User: The target is a LexA family protein from Streptomyces: MRQNSNKISTGVTANHRVEYLTSRQEEILRYIRLAITDQGDAPTVAEIAEQVGLRPSSVHYQLCELETKGAIVRAPGRARGIRLT

The starting binder is a nanobody, numbered sequentially like the target: EVQLVESGGGVVQPGGSLRLSCAASGFTSRIDNWYWYRQAAGIERELIASITFFGRTKYVDSVKGRFTISRDNSENTMYLQMNSLRAEDTGLYYCARGPARLRGGLPVVDYWGQGTLVTVSS

Predicted complex (target, then binder):
């Protein structure tokens, strides 16, 4: 039995990206999308941290989770390397 | 064209309240940060409050607990609720907007309003 207190789960057998994102992850993903759309480039870790009120290490964790869940990809070694899938 | 228009300034007694508004038009970025600055006579303009797209707020110590910044993204408007006003709060209050980016640890501000005057006097 798997416990996930920060996750909305419907018990659906097919994986759907939205169903497995936490509220924090959805917030960060929305910010990434708006930054790319409205400003033409991805935000840095520091910019995300400032926006959502997290430490940079917590943002790194959340970006790893988003990447694992297939919501983003990252170009190694680039400050603005976040891309949407 | 891009505009920021402040309103709500006026004359109020010490201990009173005012609510300032700043209406924005012509902006293309939804994720800009908003700022309130103020300028008293003979003093440089100072940042007093900020709010991010997601609603994270910051205040200088002199206004914490008395002032509340808020934003309404659907109306492209920012507010400053000012309670327990003091004589030292007198000054010209400026709305400002910029990208959520820093330069030298300070906010980048791209746009300024013309200011609205607040006078706190008995």

All structures and binding effects here are model predictions, so experiments might show something different.

Is Arg30Ser, in the binder's CDR1, beneficial, detrimental or neutral?

Expert: It is predicted to be detrimental. Binder Arg30 lies against target Leu34 and holds target Asp38 through a salt bridge and a backbone hydrogen bond. Serine is short and uncharged, so losing the charge pair is a plausible cause, though the mutant cannot be placed reliably on the target.

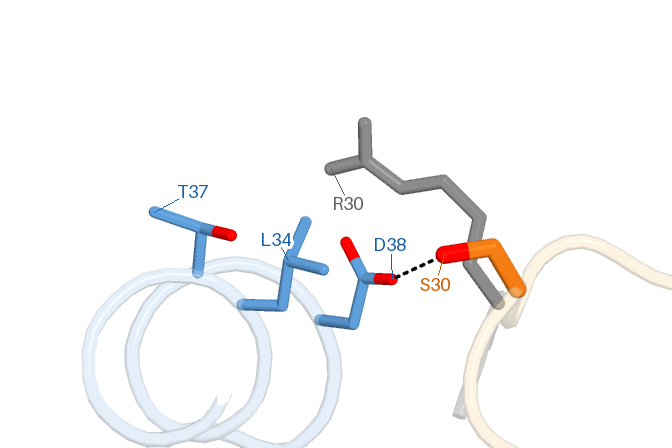
Arg30Ser near target Leu34, Thr37 and Asp38, with the old side chain gray, the new one orange and target residues blue. Each close-up shows one of several predicted models, with close polar atoms joined by dashes; only those that persist from model to model count as bonds in the text.

User: Does Ile31Asn, next along CDR1, reduce affinity?

Expert: No, predicted affinity stays about the same, and the mutation is not kept. Isoleucine touches target Tyr31, Leu34, Ala35 and Gln39, while asparagine retains only Leu34. Binder Ser29 and Arg30 lose their hydrogen bonds to target Gln39 and Asp38, and Arg30 leaves Leu34. New packing of binder Lys58 against target Glu50 and binder Arg101 against Gln39 may compensate.

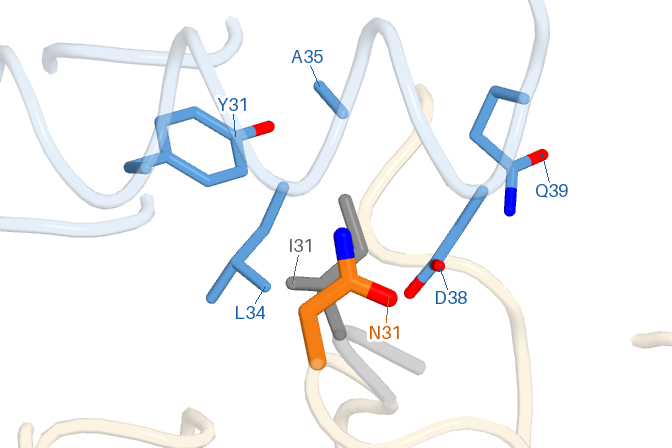
Ile31Asn with target Tyr31, Leu34, Ala35, Asp38 and Gln39.

User: Will Ile31His let the binder engage the target more strongly?

Expert: No, it is expected to bind about as strongly, so isoleucine stays. Histidine keeps only the packing against target Leu34 but adds a hydrogen bond to target Asp38. Binder Ser29 and Arg30 lose the same contacts as in the previous round, and binder Arg101 again settles against target Gln39. The exchange appears roughly even.

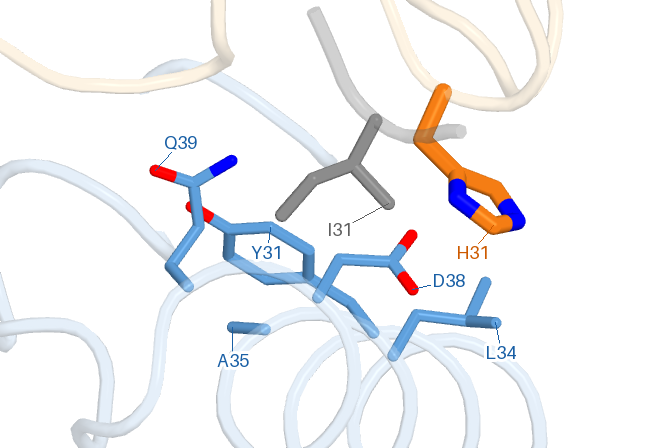
Ile31His with target Tyr31, Leu34, Ala35, Asp38 and Gln39.

User: Which label fits Arg101Tyr in CDR3: beneficial, detrimental or neutral?

Expert: Detrimental, with a large predicted loss. Arginine hydrogen-bonds to target Gln39 and lies along target Glu47, forming a salt bridge with it despite the nearby positive charge of target Arg80. The mutant has no dependable modelled position, but tyrosine cannot supply that salt bridge, which probably matters.

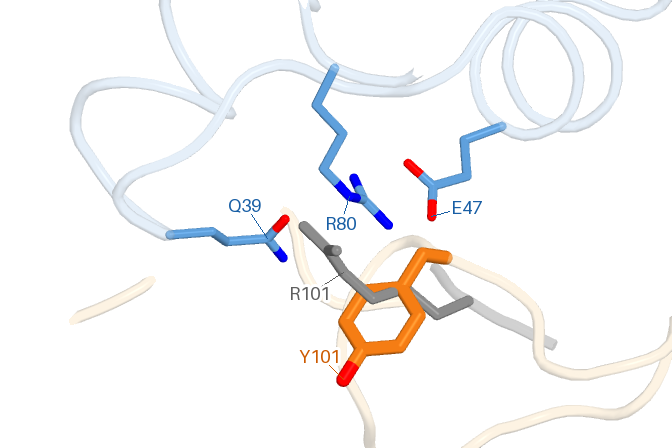
Arg101Tyr with target Gln39, Glu47 and Arg80.

User: Does Thr28His in CDR1 lower affinity?

Expert: No, computed affinity is essentially unchanged, and threonine stays. Both side chains only graze target Asp38, suggesting that this position at the rim contributes little.

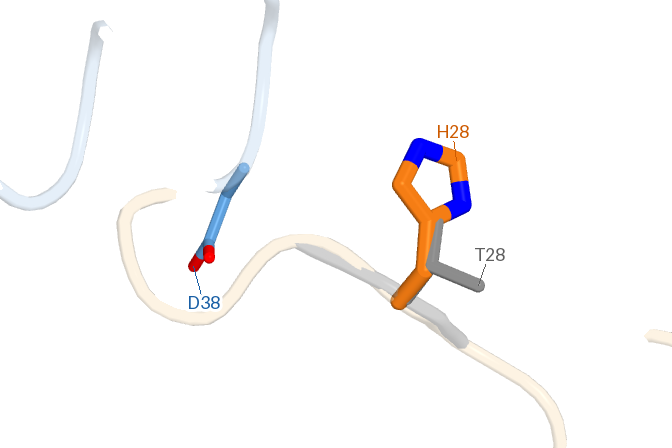
Thr28His beside target Asp38.

User: Will Ile31Leu strengthen binding?

Expert: No, predicted binding is weaker, so the starting sequence remains the best design so far. Isoleucine rests on the target helix around Tyr31, Leu34 and Ala35, whereas the leucine mutant's placement is uncertain. Leucine branches differently and may fit poorly. Since polar asparagine and histidine are tolerated, hydrophobicity alone does not explain this position.

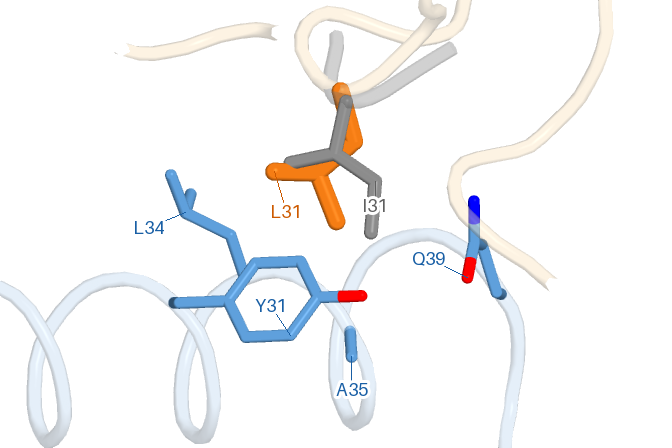
Ile31Leu with target Tyr31, Leu34, Ala35 and Gln39.

User: Is Arg56Tyr in CDR2 beneficial, detrimental or neutral?

Expert: Beneficial, with a large predicted gain, and it is carried forward. Arginine touches only target Gly53. Tyrosine keeps that contact, packs against target Glu27 and Val52, and hydrogen-bonds to target Arg24 and Glu27. Its ring offers a broad surface and its hydroxyl can both donate and accept hydrogen bonds, which likely suits this patch of mixed charge.

Elsewhere, binder Phe54 gains contact with target Arg30. Target Gln39 trades its contacts with binder Ser29 and Ile31 for a backbone hydrogen bond with binder Pro99 and packing with Arg101, while binder Arg30 loses its backbone bond to target Asp38.

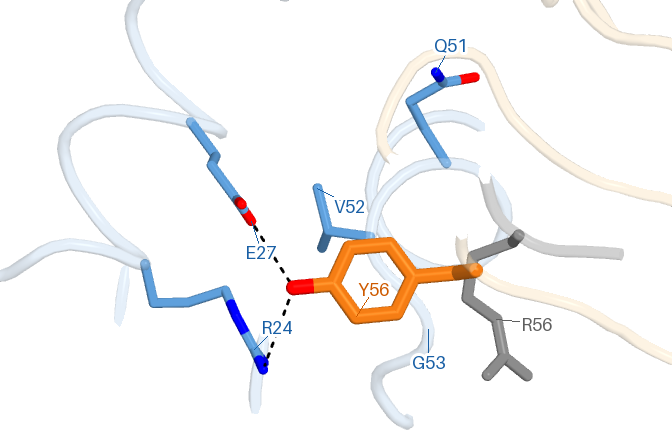
Arg56Tyr with target Arg24, Glu27, Gln51, Val52 and Gly53.

User: With Tyr56 in place, does Arg101His reduce the binder's affinity?

Expert: Yes, predicted affinity falls sharply. In this design, arginine also hydrogen-bonds to the backbone of target Asp41 and Ala42. Histidine still bonds to target Gln39 and touches Glu47, but loses those backbone bonds and the salt bridge, and binder Pro99 lets go of Gln39. Histidine is probably too short and too weakly charged to substitute.

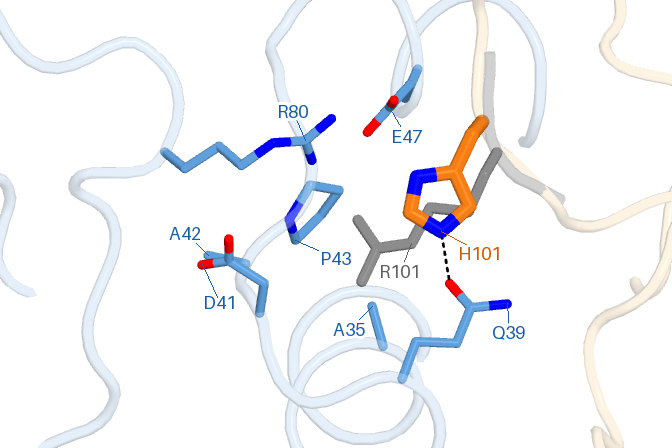
Arg101His with target Gln39, Asp41, Ala42, Glu47 and Arg80.

User: Will Asn33Phe in CDR1 make the binder hold more tightly?

Expert: No, it is predicted to hold much less tightly. Asparagine's hydrogen bond to target Gln51 gives way to ring packing against target Glu50 and Gln51. Binder Ser29, Arg30 and Ile31 regain their original contacts with target Asp38 and Gln39, but that is not enough. A small polar partner seems to suit Gln51 better than a bulky ring does.

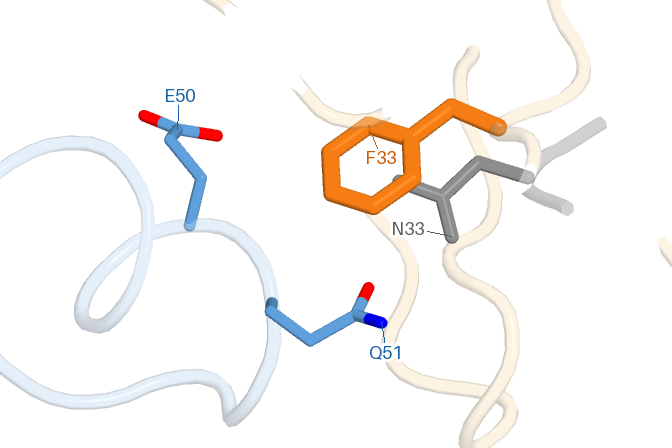
Asn33Phe beside target Glu50 and Gln51.

User: How would you label Arg101Gln: beneficial, detrimental or neutral?

Expert: Strongly detrimental in the predictions. Glutamine preserves the hydrogen bond to target Gln39 and the packing against Gln39 and Glu47. It lacks the Glu47 salt bridge and the bonds to the target backbone at Asp41 and Ala42, which points to these as arginine's main contribution.

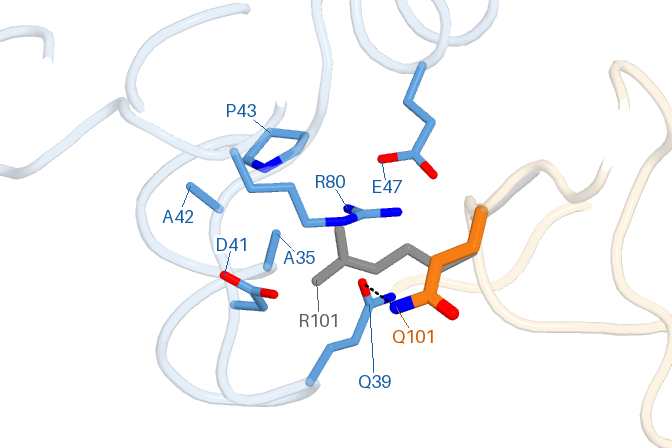
Arg101Gln with target Gln39, Asp41, Ala42, Glu47 and Arg80.

User: Does Ala100Phe in CDR3 reduce affinity?

Expert: Yes, modelled affinity drops greatly. Alanine sits against target Tyr31 and makes a backbone hydrogen bond to it. Phenylalanine spreads across target Tyr31, Ala35, Gln39, Pro43 and Glu47, but that bond disappears, as does the one from binder Pro99 to Gln39. The ring may displace a closely fitted loop.

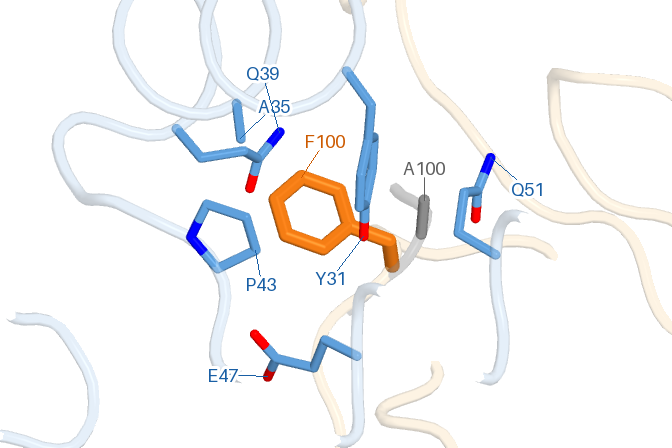
Ala100Phe with target Tyr31, Ala35, Gln39, Pro43 and Glu47.

User: Will Tyr56Leu let the binder engage more strongly?

Expert: No, less strongly, according to the predictions. Leucine merely brushes the target from Glu50 to Gly53 and cannot make tyrosine's hydrogen bonds to target Arg24 and Glu27. The original CDR1 contacts return, while binder Phe54 and Arg101 lose packing against target Arg30 and Gln39, respectively. A hydrophobic side chain alone seems insufficient here, and tyrosine stays.

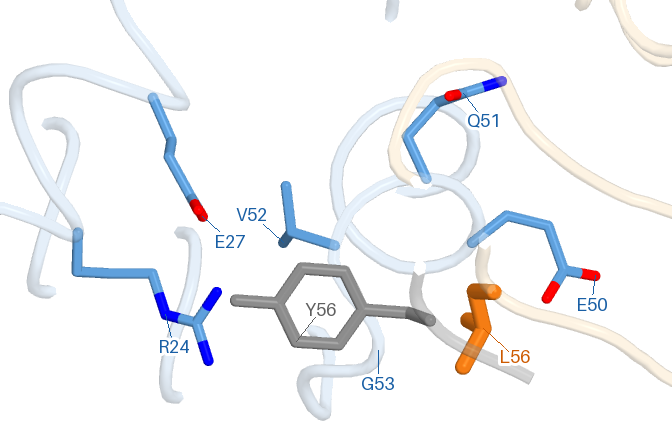
Tyr56Leu with target Arg24, Glu27 and Glu50 through Gly53.

User: Is Asp32Asn in CDR1 beneficial, detrimental or neutral?

Expert: It is predicted to be beneficial, and joins Arg56Tyr in the best design so far. Neither residue touches the target consistently, so direct contacts do not explain the gain. Removing a negative charge might help against a site with several acidic residues, but that is conjecture.

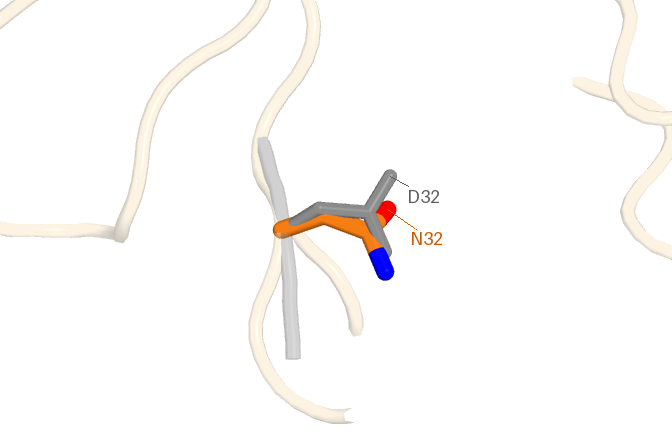
Asp32Asn, with no target residue close enough to be drawn.

User: Now that the binder carries Asn32, does Ala100Phe lower its affinity?

Expert: Yes, the predicted loss is again large. This time phenylalanine keeps alanine's packing and backbone bond with target Tyr31 and adds target Ala35, Gln39 and Gln51. However, binder Arg30 loses target Leu34 and the Asp38 salt bridge, binder Ile31 leaves Tyr31, and binder Arg101 presses against the like-charged target Arg80. Both rounds suggest that bulk here disrupts other contacts.

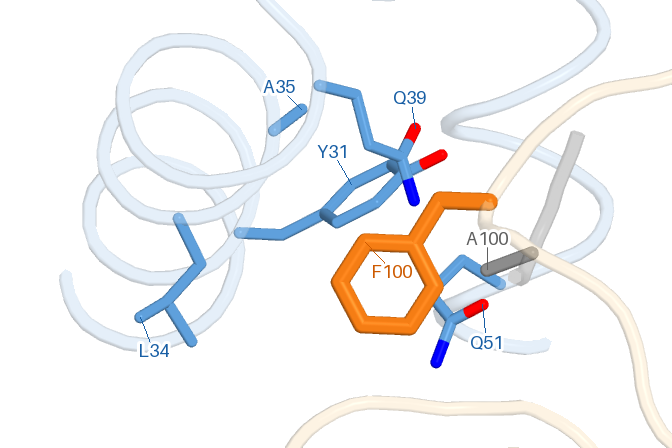
Ala100Phe with target Tyr31, Leu34, Ala35, Gln39 and Gln51.

User: Will Phe54Leu in CDR2 give stronger binding?

Expert: No, expected binding is about as strong, so it is not adopted. Phenylalanine covers target Glu27, Arg30, Tyr31, Gln51 and Val52, while leucine reaches only Glu27 and Gln51, and binder Tyr56 loses target Arg24. Binder Phe53 shifts from target Arg30 to Tyr31 and Gln51, perhaps filling in.

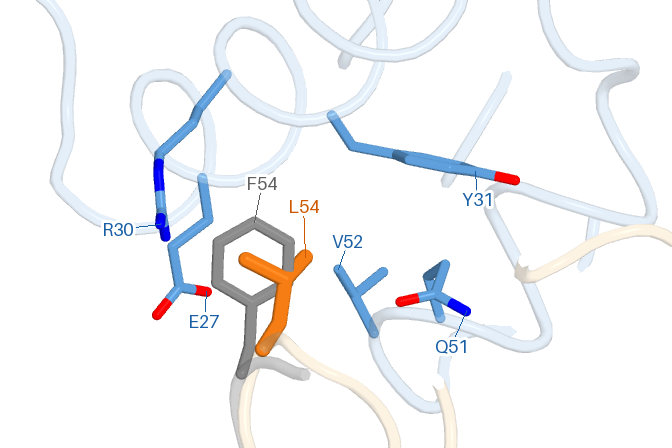
Phe54Leu with target Glu27, Arg30, Tyr31, Gln51 and Val52.

User: Does Phe54Asn reduce affinity?

Expert: No, predicted affinity holds roughly level, and phenylalanine stays. Asparagine only skims target Glu27, Gln51 and Val52, and binder Tyr56 again loses target Arg24. No new contact compensates, which suggests that neither the ring's packing nor the bond to Arg24 is essential.

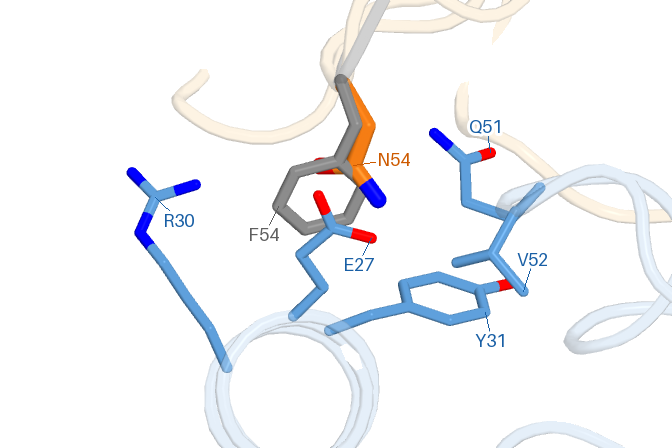
Phe54Asn with target Glu27, Arg30, Tyr31, Gln51 and Val52.

User: Which design is best overall, and what does this target want from a binder?

Expert: The best is Arg56Tyr/Asp32Asn, which has a confidently modelled interface and is predicted to bind far better than the start: EVQLVESGGGVVQPGGSLRLSCAASGFTSRINNWYWYRQAAGIERELIASITFFGYTKYVDSVKGRFTISRDNSENTMYLQMNSLRAEDTGLYYCARGPARLRGGLPVVDYWGQGTLVTVSS

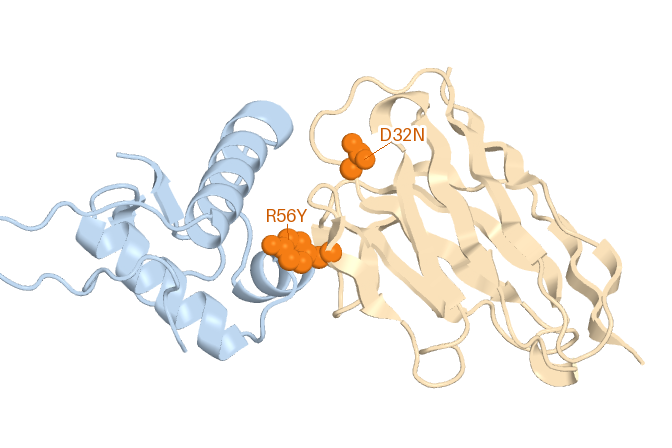
The final complex, with the target pale blue, the binder pale orange and the Arg56Tyr/Asp32Asn side chains as orange spheres.

The predictions favor arginine at binder position 101, reaching target Glu47 and the backbone of Asp41 and Ala42, and tyrosine at binder position 56, combining packing and hydrogen bonding around target Glu27. They also favor binder Arg30 opposite target Asp38, binder Asn33 bonded to target Gln51, a small residue at binder position 100, and asparagine over aspartate at 32.

Binder positions 28 and 54 tolerate the mutations tried, and 31 accepts asparagine or histidine but suffers with leucine. The predictions argue against replacing binder Arg30 or Arg101, and against bulky rings at 33 or 100, where extra packing comes at the expense of hydrogen bonds or salt bridges.